Biochemist: Which surface of this bacterial acetyltransferase does the antibody Fv cover?

Target: MNEIKKDKDKFYIGENSANPIAEITFISTDDNKLIVNHTYVSDSLRGQGIAMKLVEKVIEYARAENKKIVPACSYVDKVMTNKDEYKDILE

Starting binder: VH: EVQLVESGGGLVKPGGSLRLSCAASGFDFAEFDMHWVRQAPGKGLEWVSSIFGYSQHKYYADSVKGRFTISRDNSGNSLFLQMNSLRVEDTAVYYCARNDDFVDEDHTDEDNYNWGQGTLVTVSS VL: QSVLTQTPSASGTPGQRVTISCSGSRSNEAFKFFYWFQQFPGAAPQLLIYRNDKLASGVPARFSGSKSDTSASLAISGLRSEDEAHYYCAAPDFIGSAIVFGGGTKVTVL

Structural biologist: It spans several strands and the neighbouring loops and helices. All structures and binding effects here are computed, not measured. Numbering is sequential along each chain; residues marked heavy or light are the binder's, the rest the target's. Each design mutates the template, the best binder so far.

Biochemist: Will heavy S55Q with light R51M let the binder engage the target more strongly?

Structural biologist: No, less strongly, by prediction. Heavy S55 hydrogen-bonds to D77, and light R51 rests against Y40. The mutant has no reliable pose, so contacts cannot explain the loss.

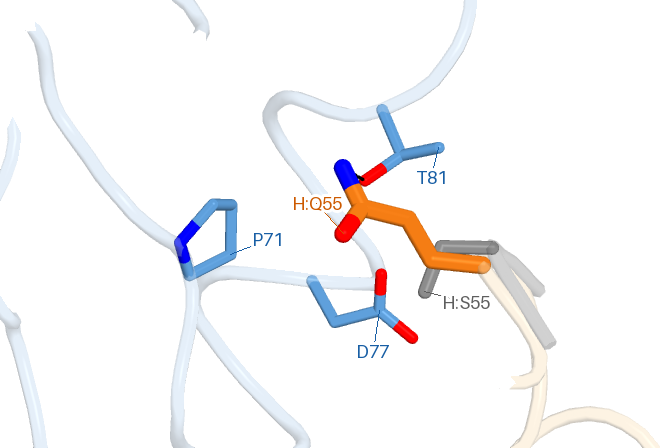
Heavy S55Q near D77 and T81, with old side chains gray, new ones orange and target residues blue. Here and below, any dashes link polar atoms that lie close in one sampled model; the text follows the consensus of the predictions, so the two can differ.

Biochemist: I'm thinking about heavy Y54H and heavy T108V. Worth it?

Structural biologist: Not for binding; no change is expected. Histidine keeps tyrosine's backbone hydrogen bond to D77 and its contact with K78, adding T81. Valine loses only a glancing touch on R46.

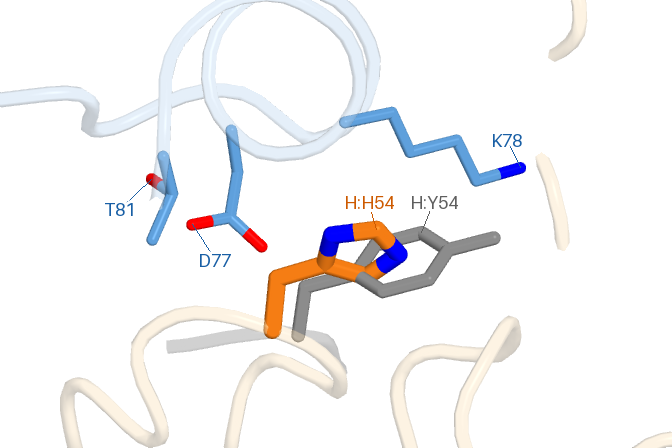
Heavy Y54H with D77, K78 and T81.

Biochemist: Does heavy G53D with heavy T108V make a better binder?

Structural biologist: No, a worse one is predicted. The glycine lies beside D77, which might repel an aspartate, but no dependable pose confirms that.

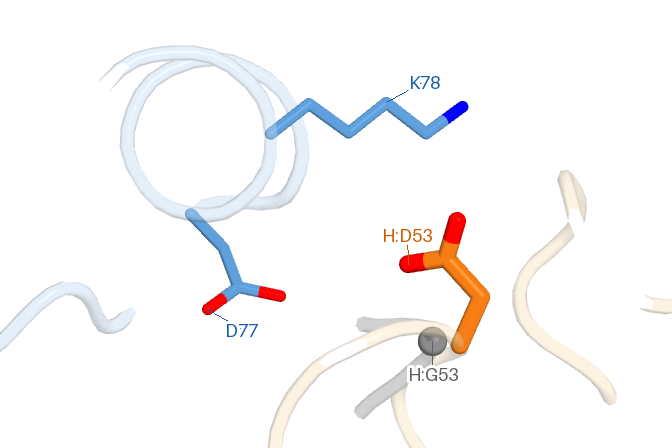
Heavy G53D with D77 and K78.

Biochemist: Will light F33G and light I95L strengthen binding?

Structural biologist: No, predicted binding is similar. Removing the ring loses an H38 contact, but light K32 settles there, perhaps compensating. Leucine, like isoleucine, only grazes the target.

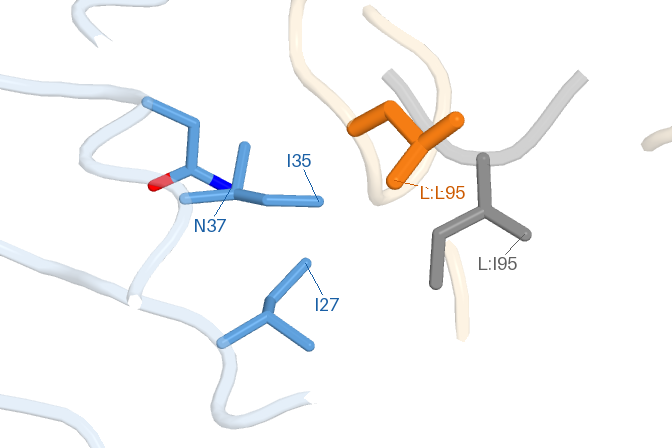
Light I95L with I27, I35 and N37, the old binder overlaid on the new pose.

Biochemist: Are heavy D101P and heavy D104Y worth making?

Structural biologist: Not for binding, which is expected to hold steady. CDR-H3 loses a backbone hydrogen bond to H38 and a salt bridge to K78. Possibly offsetting this, light K32 pairs with E23, and heavy D33 no longer sits near the like-charged D77.

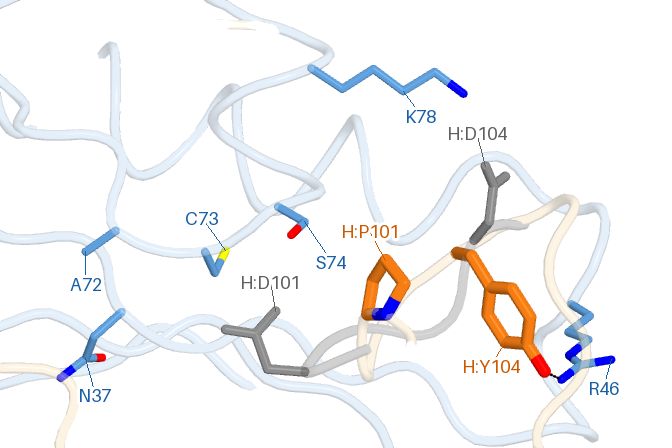
Heavy D101P and heavy D104Y with R46, S74 and K78.

Biochemist: Do heavy D104A and light R51A improve the binder?

Structural biologist: No, it's predicted to be no different. The alanines give up a K78 salt bridge and packing against Y40, suggesting neither is essential here.

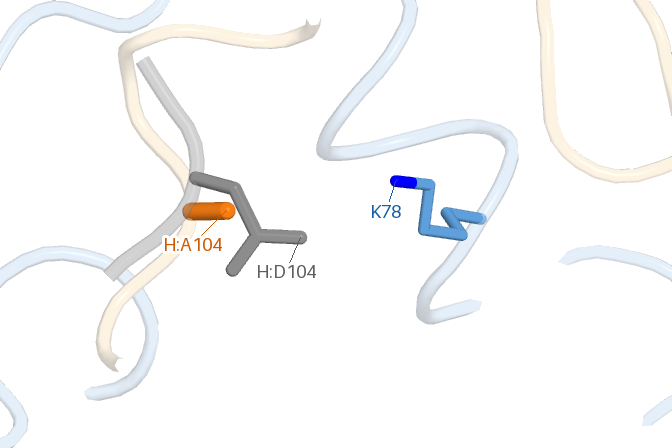
Heavy D104A with K78.

Biochemist: Will heavy E31D, heavy F52Y, light E29P and light K32Q tighten the grip?

Structural biologist: Yes, in the model, and this becomes the template. Heavy D31 keeps the K78 salt bridge and adds packing. Where phenylalanine lay against A72, heavy Y52 meets D77 and hydrogen-bonds to the P71 backbone. Light Q32 now rests on I27, which light P29 brushes. The pose shifts, pairing the backbone of heavy V103 with those of T39 and V41. No single mutation can claim the gain.

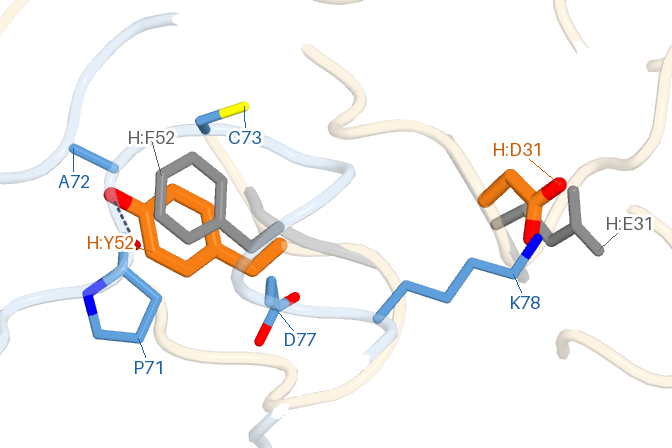
Heavy F52Y and heavy E31D with P71, A72, D77 and K78.

Biochemist: How about heavy H57K and light F94Y? Worthwhile?

Structural biologist: Probably, yes. A gain is predicted, and both join the template. The contacts don't explain it: heavy position 57 makes no lasting contact either way, and light Y94 covers I27, I35, N37 and A72, just as phenylalanine does.

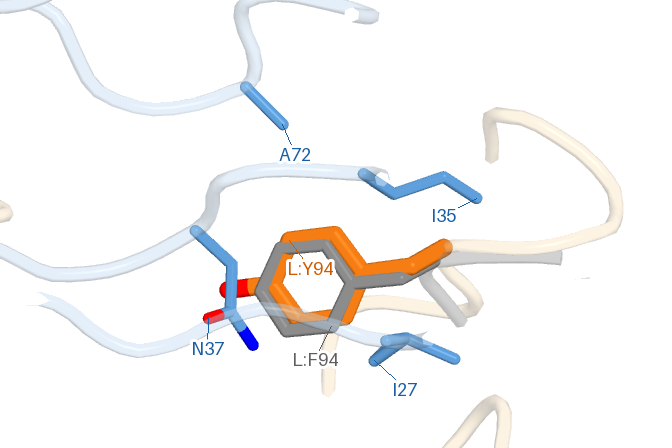
Light F94Y with I27, I35, N37 and A72.

Biochemist: Do heavy D31L and heavy E105L make it a better binder?

Structural biologist: No, a worse one, as modelled. Heavy D31 pairs with K78, while heavy E105 hydrogen-bonds to the loop backbone at G47 and Q48. Leucine side chains can do neither, and merely skim S74 and Y75.

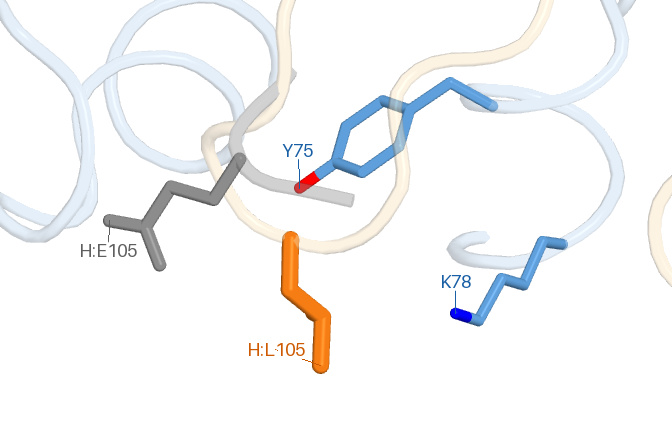
Heavy E105L with Y75 and K78, the old binder overlaid on the new pose.

Biochemist: Will heavy D31W and heavy E105Y engage the target more strongly?

Structural biologist: No, weaker binding is predicted. Both rings reach Y75, and tryptophan also lies against K78, but the salt bridge and loop hydrogen bonds disappear. Packing seems a poor substitute for these acids.

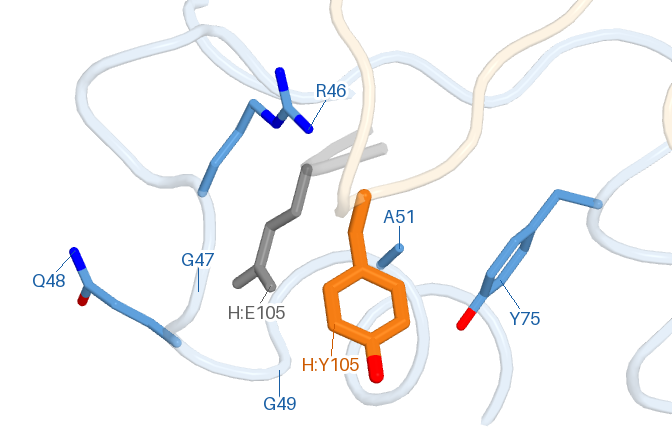
Heavy E105Y with R46, G47, Q48 and Y75.

Biochemist: Consider heavy Y52I, heavy F102L, light R51L and light Y94N. Worth it?

Structural biologist: Probably not; predicted binding falls sharply. Heavy I52 loses the P71 hydrogen bond, and heavy L102 keeps Y75 but loses T39 and S74. Light L51 still meets H38, whereas light N94 all but abandons its largely hydrophobic patch. Removing three aromatic rings plausibly leaves too little packing.

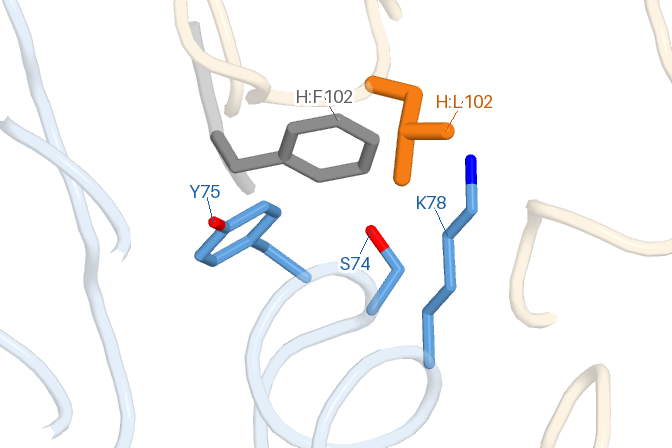
Heavy F102L with S74, Y75 and K78, the old binder overlaid on the new pose.

Biochemist: Is the binder better with heavy Y52I, heavy V103F, light R51Q and light Y94L?

Structural biologist: No, it's predicted to be far worse. In the template these positions contact P71, the T39–V41 strand, H38 and the I27 patch, respectively. No trustworthy pose emerges, so the cause stays open.

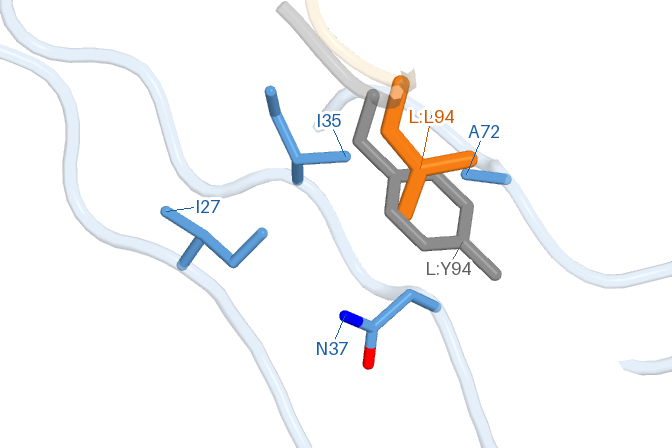
Light Y94L with I27, I35, N37 and A72.

Biochemist: Will heavy S55Y and heavy E105L give a stronger hold?

Structural biologist: No, a much weaker one is computed. Tyrosine trades serine's hydrogen bonds to D77 for packing and a bond to the T81 backbone. Leucine leaves the G47 loop for Y75, and the pose shifts. Losing two polar anchors may explain the drop.

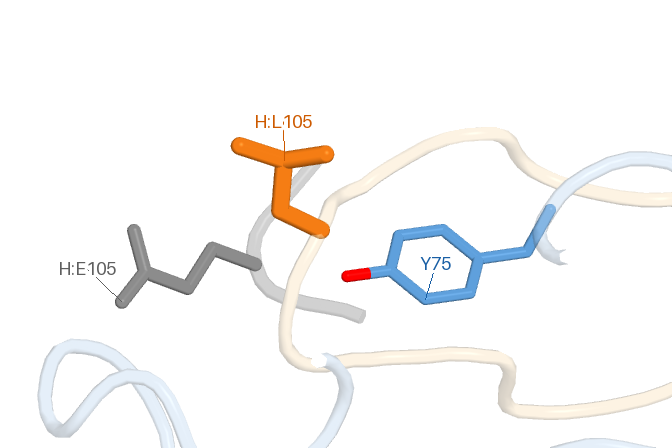
Heavy E105L with Y75, the old binder overlaid on the new pose.

Biochemist: Would heavy G53S, heavy Y54R, heavy V103L and heavy D104S pay off?

Structural biologist: Probably not; a large loss is predicted. Heavy S53 makes no stable contact, and arginine replaces packing on K78 with a like charge nearby. As the pose shifts, heavy L103 loses the strand pairing, heavy S104 takes over only its T39 part, and heavy E105 loses its G47 bond.

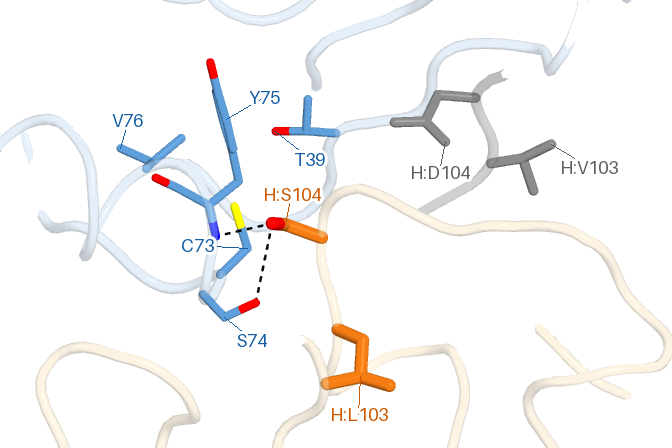
Heavy V103L and heavy D104S with T39, S74 and Y75, the old binder overlaid on the new pose.

Biochemist: Do heavy D33V and heavy F102Y make a better binder?

Structural biologist: Yes, by prediction, and both enter the template. Aspartate only grazes S74, whereas valine nestles against it and bonds to it through the backbone. Heavy Y102 keeps S74 and Y75 but loses T39. Heavy Y52 exchanges its P71 bond for packing on A72 and C73. Shedding a charge may let this helix fit more snugly, though neither mutation is isolated.

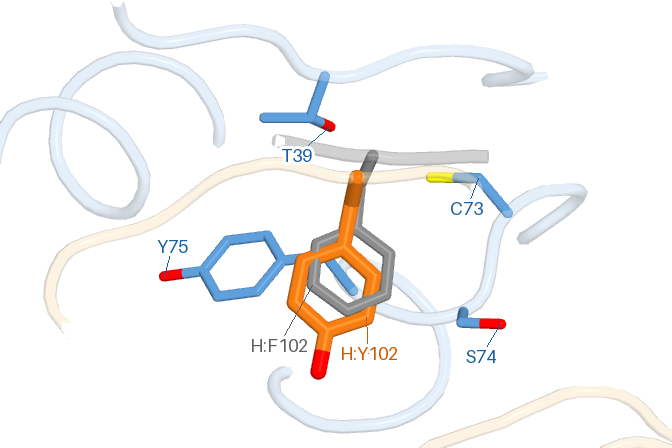
Heavy F102Y with T39, C73, S74 and Y75.

Biochemist: Will heavy Y52D and heavy Y54R make it bind more strongly?

Structural biologist: No, far less strongly, according to the prediction. Aspartate gives up the ring's packing on A72, C73 and D77 and puts negative charge beside D77, a plausible penalty. Arginine keeps tyrosine's contacts but may still share the blame.

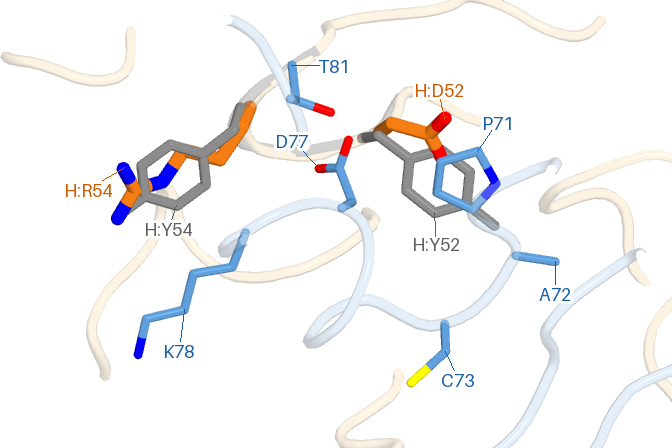
Heavy Y52D and heavy Y54R with A72, C73, D77 and K78.

Biochemist: Which design is best overall?

Structural biologist: The one combining heavy-chain E31D, D33V, F52Y, H57K and F102Y with light-chain E29P, K32Q and F94Y. Its interface is confidently modelled, and its predicted binding is far better than the starting binder's.

Final binder: VH: EVQLVESGGGLVKPGGSLRLSCAASGFDFADFVMHWVRQAPGKGLEWVSSIYGYSQKKYYADSVKGRFTISRDNSGNSLFLQMNSLRVEDTAVYYCARNDDYVDEDHTDEDNYNWGQGTLVTVSS VL: QSVLTQTPSASGTPGQRVTISCSGSRSNPAFQFFYWFQQFPGAAPQLLIYRNDKLASGVPARFSGSKSDTSASLAISGLRSEDEAHYYCAAPDYIGSAIVFGGGTKVTVL

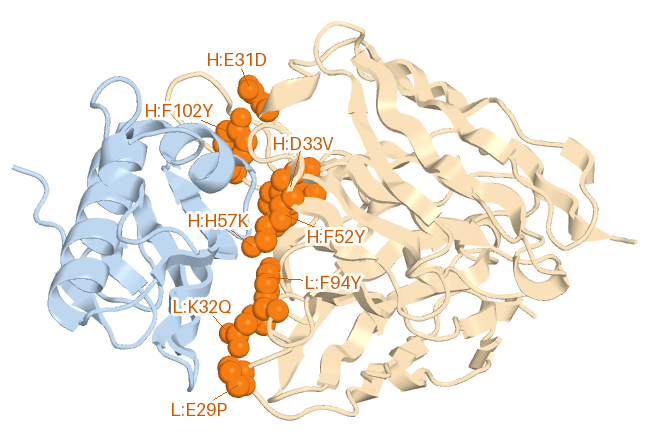
The final complex, target pale blue and binder pale orange, with mutated side chains as orange spheres.

Biochemist: So what does this target want from a binder?

Structural biologist: Since the mutations come in groups, individual preferences are inferences. Around the S74–K78 helix, the predictions favor aromatic rings at heavy 52, 54 and 102, valine at heavy 33, serine at heavy 55 for D77, and an acid at heavy 31 for K78. Elsewhere they favor glutamate at heavy 105 for the G47 loop backbone, compact valine at heavy 103 beside Y40, and an aromatic at light 94 over I27 and I35. They disfavor stripping out those rings, replacing the polar anchors with hydrophobic bulk, and placing like charges beside D77 or K78.